User: What surface does this minibinder cover on its target, a bacterial MmcQ/YjbR family DNA-binding protein?

Target: MRGAGGMDMEGAAKLALALPEVLGGVGETGYANFDVGGKAMAWSYLARPDPKAARVLVPGVLAVRCAKETKAMLLEAAPERFFTDDHYRTYPAVLVRLEAIEAEELDGLLRGAWKTVAPTAVKKRHPHL

Starting binder: MTEEEKFKEWVEKNPETARKAFLKFEKETGHADFLISADTKKEFLFLYKETPEVLFRIYLKMQ

Here is the predicted structure of the unmutated complex.
Amino acid sequence: MRGAGGMDMEGAAKLALALPEVLGGVGETGYANFDVGGKAMAWSYLARPDPKAARVLVPGVLAVRCAKETKAMLLEAAPERFFTDDHYRTYPAVLVRLEAIEAEELDGLLRGAWKTVAPTAVKKRHPHL
Amino acid sequence: MTEEEKFKEWVEKNPETARKAFLKFEKETGHADFLISADTKKEFLFLYKETPEVLFRIYLKMQ
């Protein structure tokens, strides 16, 4: 069981899928993917535990699309719930430890990802976001 | 064959070719950013098995 204040992937999925026109879900092994207009806004993290090994699903971690400047701020302010690795270091997404993040904060990040990747037509259909 | 059946046959018989086509499409269009983790055929096939509907939607845009 995750901590009382944290999230799990099913909770993250509910937040993502509540956003307009978002598609995706959580597969049988726990792998998640969420997109709008075919462009991914959040997805599960596959880590490489050893340089010679294939990547492996890390349960409870969600990659969320975000601007590099925002990523840097989050990493500095809250390393207990936001991290990166060498593969992601310069990529515009932050890795989120779901068990350490509150639903309201994750919802805000997912809304930001949606605004970043959603096509203009989709954003115009949903001006309240 | 349906478009979905064509997609599945292509990926399953030509996984490396399919992987490269998806990565090229992402590079050219910015779609499918989650493929950052698909460095190898094995990782790509994992994503295919886990999220086939997502890859199929992208496949349709590649046509």
């Amino acid at each position: 069981m995750r901590g009382a204040g944290g999230m799990d992937m099913e909770g993250a999925a509910k937040l993502a899928l509540a956003l307009p026109e978002v598609l995706g879900g959580v597969g049988e092994t726990g792998y998640a993917n969420f997109d709008v207009g075919g462009k991914a806004m959040a997805w599960s993290y596959l880590a490489r535990p050893d340089p010679k090994a294939a990547r492996v699903l890390v349960p409870g971690v969600l990659a969320v699309r975000c601007a590099k400047e925002t990523k840097a701020m989050l990493l500095e302010a809250a390393p207990e719930r936001f991290f990166t690795d060498d593969h992601y270091r310069t990529y515009p997404a932050v890795l989120v430890r779901l068990e350490a993040i509150e639903a309201e904060e994750l919802d805000g990040l997912l809304r930001g990802a949606w605004k970043t990747v959603a096509p203009t037509a989709v954003k115009k259909r949903h001006p309240h976001l | 064959m349906t478009e979905e059946e064509k997609f599945k046959e292509w990926v399953e018989k030509n996984p490396e070719t399919a992987r490269k086509a998806f990565l090229k499409f992402e590079k050219e269009t910015g779609h499918a950013d989650f493929l950052i983790s698909a460095d190898t055929k094995k990782e790509f096939l994992f994503l295919y098995k886990e999220t086939p509907e997502v890859l199929f939607r992208i496949y349709l845009k590649m046509q």

Model: It covers target strands bearing Tyr31, Asn33, Trp43 and Leu46, a helical patch at His87 and Tyr88, and loops carrying Thr29, Arg48, Arg55 and Tyr91. All structures and binding outcomes here are computed, not measured.

User: Does the substitution E50Q raise binding?

Model: It doesn't; predicted binding is flat. In binder helix 4, glutamine keeps glutamate's hydrogen bond to target Thr29 and its packing against Tyr31, suggesting the charge is dispensable.

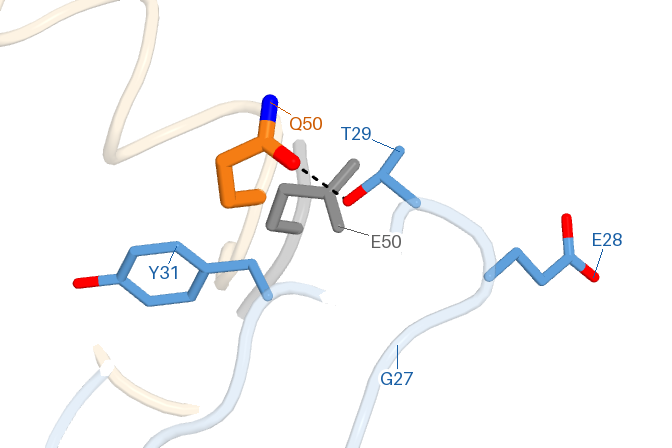
E50Q near target Thr29 and Tyr31, with the old side chain gray, the new one orange and target residues blue. The close-ups each come from a single predicted structure, whose polar contacts are dashed; the text follows the consensus of the predictions, so the two can differ.

User: If the binder carried E43Y, would binding get stronger?

Model: No, it is predicted to weaken greatly. Glu43 in binder helix 4 forms a salt bridge with target Arg48 and a hydrogen bond to Arg55's backbone. This candidate cannot be placed reliably, but a bulky, neutral ring probably suits that basic patch poorly.

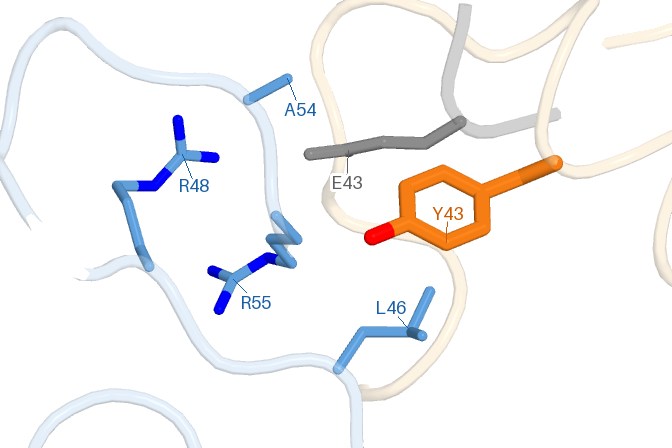
E43Y laid onto the earlier design's pose, near target Arg48 and Arg55.

User: How do A32L and D33Q together change binding?

Model: They leave predicted binding about as is. The binder's loop residue Leu32 only grazes target Tyr91. Gln33 in helix 3 retains contact with target Trp43 and Tyr91, adds Ala40 and loses the salt bridge to Arg65.

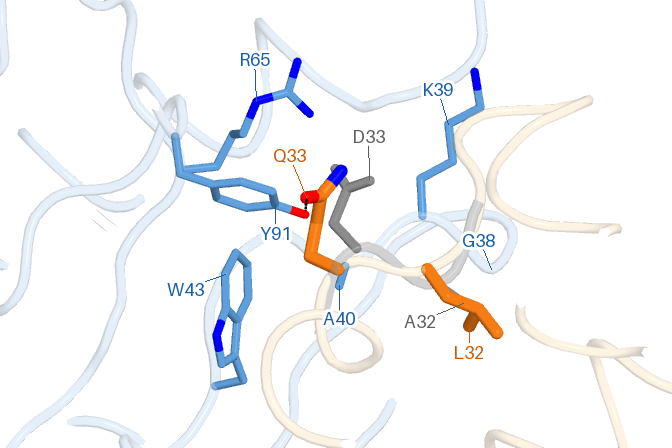
A32L and D33Q near target Ala40, Trp43, Arg65 and Tyr91.

User: What do S37Q and K61L do to the interaction?

Model: They tighten it in the prediction, and this candidate becomes the template, the design further substitutions build on. In binder helix 3, Ser37 merely rests against target Leu46, whereas the longer glutamine hydrogen-bonds to Tyr88 and the backbone of Ser44 and Leu46. Binder position 61, in helix 5, skims target Gly37 and Gly38 either way. The contacts point toward Gln37, though the pairing leaves credit unsettled.

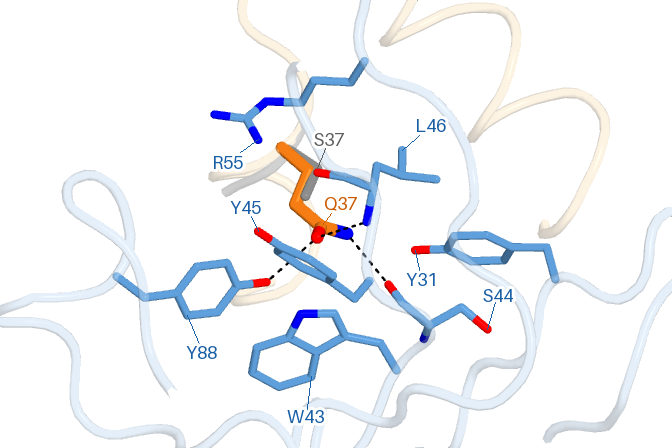
S37Q near target Ser44, Tyr45, Leu46 and Tyr88.

User: Say whether Q37D raises binding.

Model: It doesn't; it lowers predicted binding. Aspartate gains a salt bridge with target Arg55 but loses the Ser44 hydrogen bond and Tyr45 packing. Reach seems more valuable here than charge.

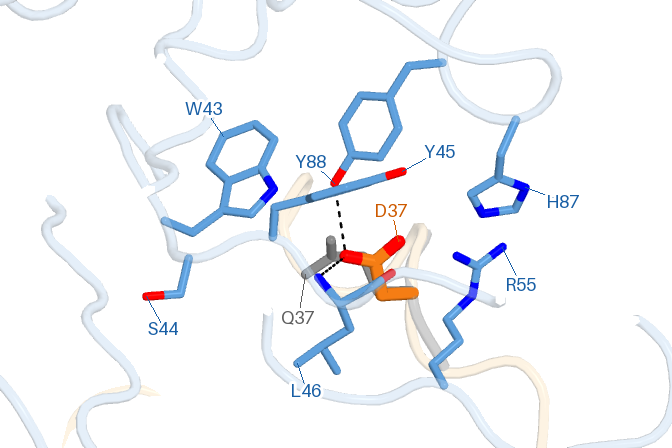
Q37D near target Ser44, Leu46, Arg55 and Tyr88.

User: Would E26K with E43P make binding stronger?

Model: No, modelled binding weakens sharply, with no dependable pose. Binder Glu26 in helix 2 hydrogen-bonds to target Tyr91, and Glu43 pairs with target Arg48. Both side chains go, and proline may also distort helix 4, so either substitution could be responsible.

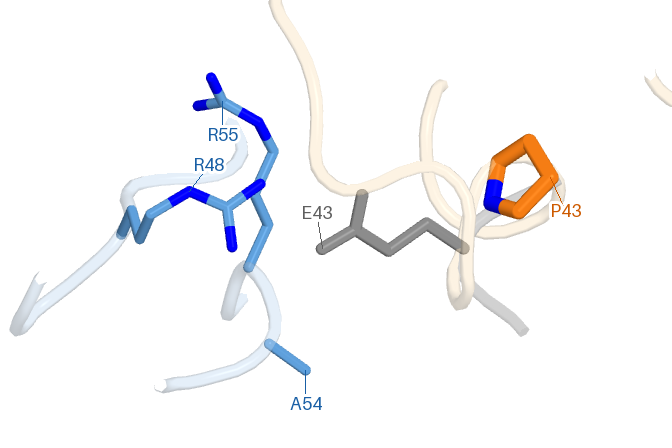
E43P laid onto the earlier design's pose, near target Arg48, Ala54 and Arg55.

User: Explain briefly how H31A with Q37S changes binding.

Model: The pair erodes predicted binding severely. The binder's loop residue His31 lies against target Lys39 and shares a backbone hydrogen bond with Ala40, while alanine hardly reaches Lys39. Serine gives up glutamine's hydrogen bonds. Both losses may contribute.

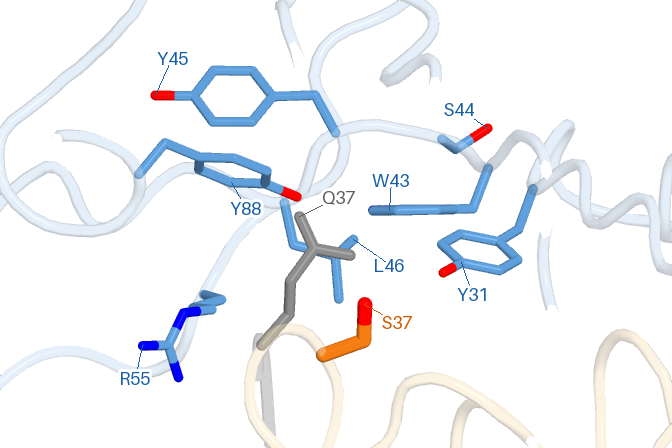
Q37S near target Trp43, Ser44, Leu46 and Tyr88.

User: What does D39L do to the interaction?

Model: It loosens the modelled interaction greatly. Asp39, in a binder loop, forms salt bridges with target Arg48 and Arg55. Leucine leans on target His87 instead, apparently a poor exchange for charge pairing.

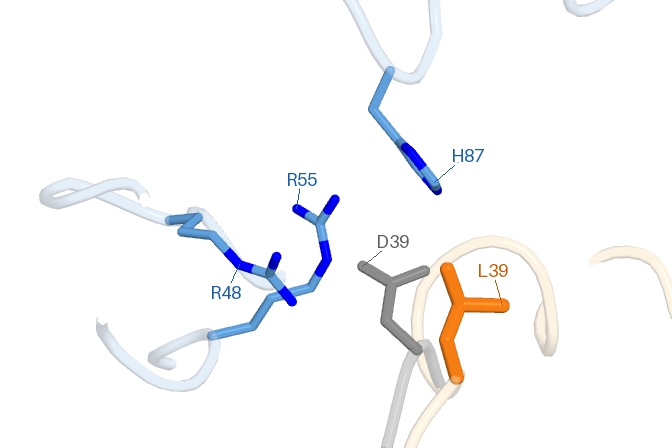
D39L near target Arg48, Arg55 and His87.

User: Does D33G raise binding?

Model: It does, by a large predicted margin, and Gly33 joins the template. Glycine gives up the salt bridge to target Arg65 and the hydrogen bond to Tyr91, but binder Glu26, Phe34 and Leu61 gain packing against target Tyr91, Ala40 and Gly38, respectively. Removing the side chain may let the surfaces settle closer than aspartate or glutamine allows.

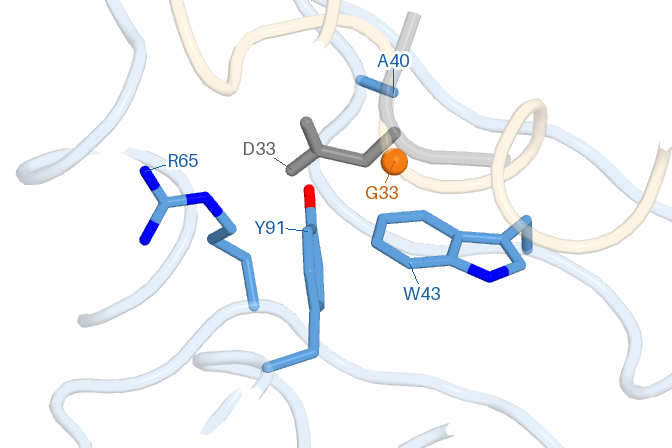
D33G near target Ala40, Trp43, Arg65 and Tyr91.

User: If the binder carried E50M, would it bind more strongly?

Model: No, it is expected to bind far more weakly. Methionine touches target Thr29, Tyr31 and Leu57, but hydrogen-bonds to Thr29 only through its backbone. Binder Ile36 also loses its hold on target His87. A polar tip at position 50 seems to matter.

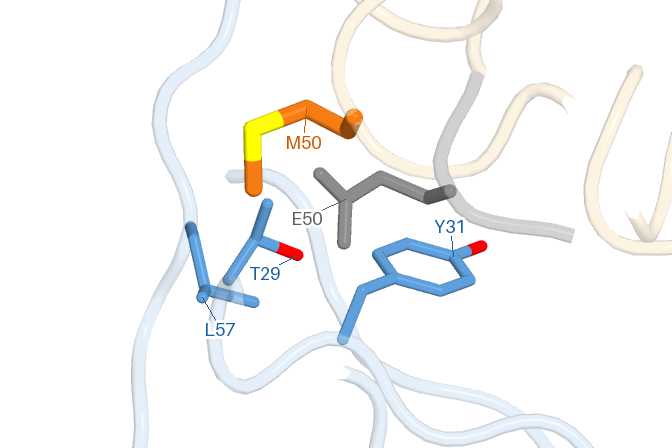
E50M near target Thr29, Tyr31 and Leu57.

User: How does V54S change binding?

Model: It boosts predicted binding, so the template takes Ser54. This helix 5 position shifts its contact from target Asp35 to Asn33, and binder Arg57 gains packing against Asp35. A small polar residue plausibly suits those polar neighbours better than valine.

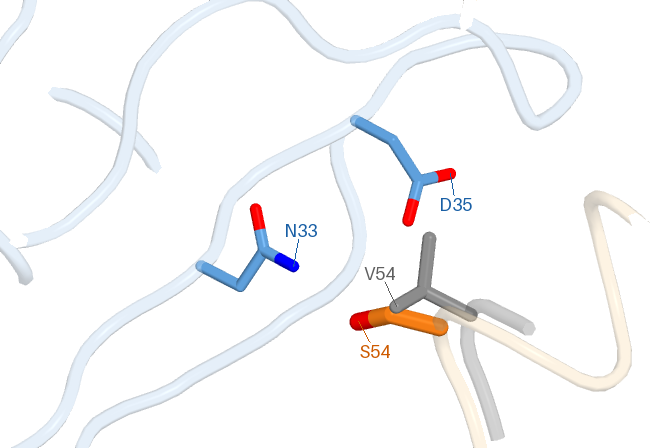
V54S near target Asn33 and Asp35.

User: Say what E50Y does to the interaction.

Model: It loosens the computed interaction. Tyrosine still touches target Thr29 but loses the hydrogen bond and the Tyr31 packing. Glutamate and glutamine probably have the length and chemistry to provide both.

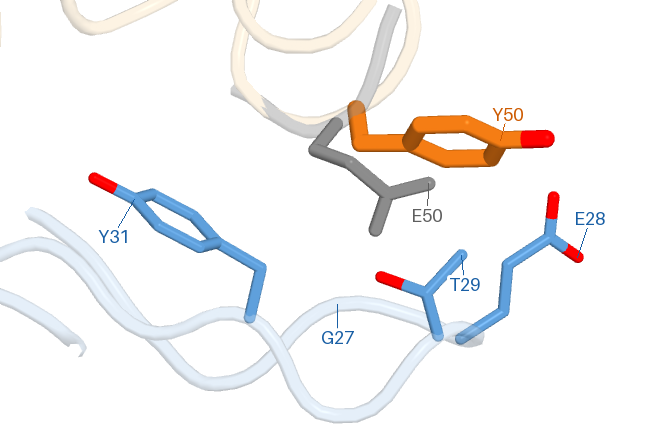
E50Y near target Thr29 and Tyr31.

User: Does F34Y raise binding?

Model: It doesn't; modelled binding is level. In binder helix 3, either ring sits against target Asn33, Ala40 and Trp43, so the hydroxyl appears to add little.

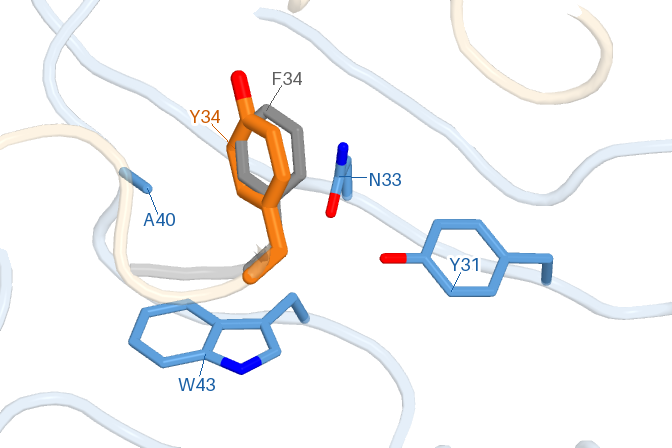
F34Y near target Asn33, Ala40 and Trp43.

User: Would binding get stronger with H31N?

Model: No, it is predicted to stay about the same. Asparagine preserves the contact with target Lys39 and the backbone hydrogen bond to Ala40, which apparently need no histidine ring.

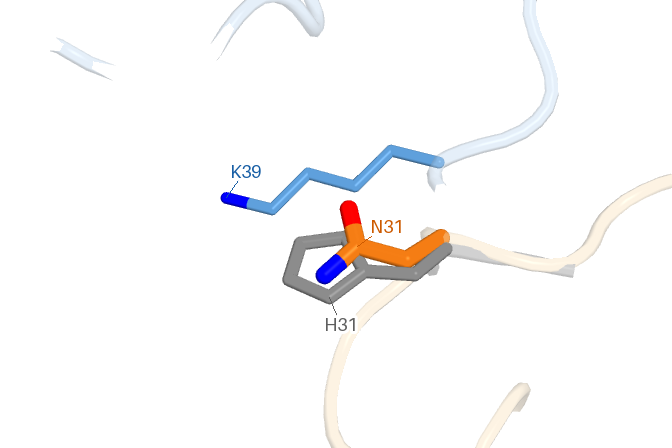
H31N beside target Lys39.

User: Explain how K6R with Q37S changes binding.

Model: The pair erodes predicted binding heavily. Binder position 6, in helix 1, makes no lasting target contact either way. Serine keeps packing against target Leu46 but loses the hydrogen bonds to Ser44, Leu46, Arg55 and Tyr88. That is the likelier cause, although Q37S is not isolated here.

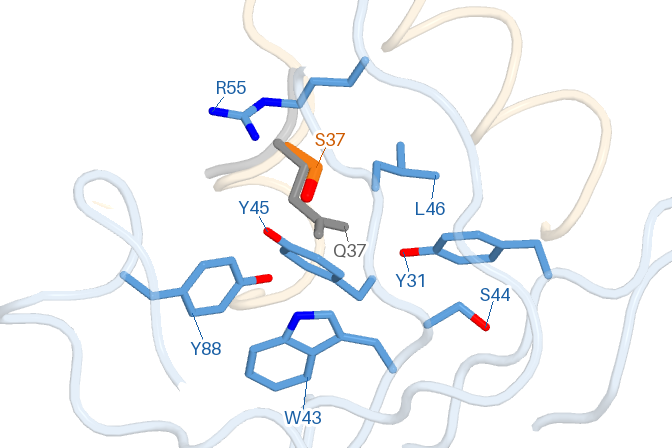
Q37S near target Ser44, Leu46, Arg55 and Tyr88.

User: What does F34T do to the interaction?

Model: Nothing notable; the predicted interaction holds. Threonine loses contact with target Ala40 but still touches Trp43 and hydrogen-bonds to Tyr31 and Asn33, perhaps offsetting the missing ring.

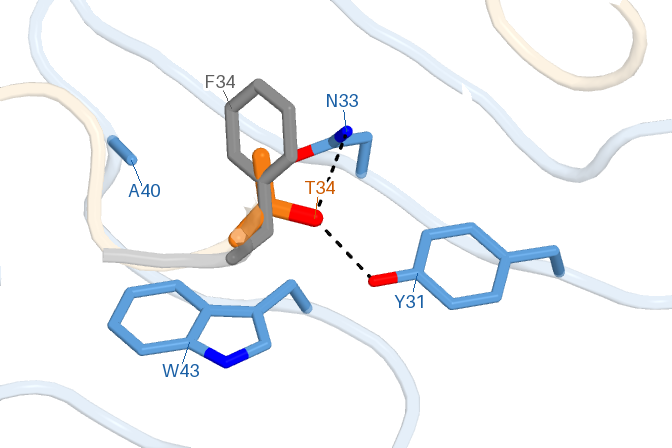
F34T near target Tyr31, Asn33, Ala40 and Trp43.

User: Do I58E and L61Q together raise binding?

Model: They don't; they lower predicted binding greatly. In binder helix 5, position 58 only brushes target Gly38 before and after, while Gln61 loses leucine's packing there. Binder Arg57 also loses packing against target Asp35. These modest changes don't fully explain the drop; replacing hydrophobic residues might also unsettle the binder's fold.

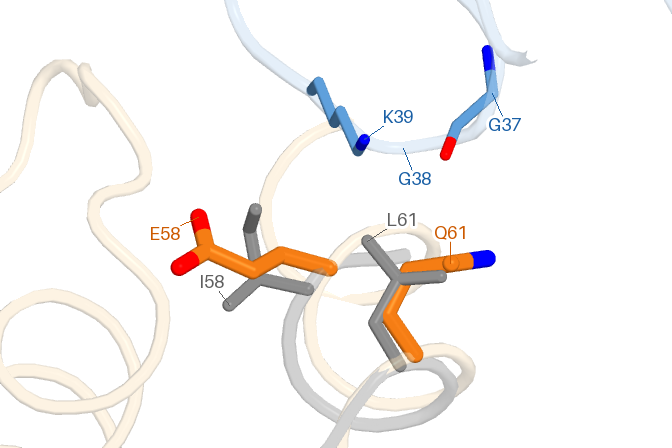
I58E and L61Q near target Gly37, Gly38 and Lys39.

User: Which candidate ranks best overall?

Model: The template carrying D33G, S37Q, V54S and K61L. It is predicted to bind far better than the start, with a confidently modelled interface.

Its sequence: MTEEEKFKEWVEKNPETARKAFLKFEKETGHAGFLIQADTKKEFLFLYKETPESLFRIYLLMQ

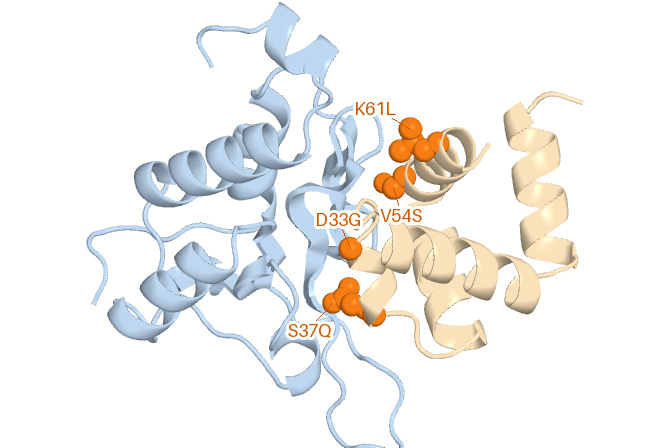
The whole final complex, with the target pale blue, the binder pale orange and side chains that differ from the start as orange spheres.

User: What does this target want from a binder?

Model: The predictions favor acidic residues at binder positions 39 and 43, facing target Arg48 and Arg55, and glutamine at 37, reaching the target's strand backbone and Tyr88. They favor glycine at 33, a small polar serine at 54, and glutamate or glutamine at 50 to hydrogen-bond with target Thr29.

Binder Ile36 supplies hydrophobic packing against target His87, Tyr88 and Tyr91, while binder Phe46 and Leu47 cover target Tyr31, though none is varied here. Binder position 34 tolerates tyrosine or threonine, and 31 accepts asparagine.

The predictions argue against trading the acids at 39 and 43 for hydrophobic residues, shortening Gln37, placing methionine or tyrosine at 50, or making 58 and 61 polar together.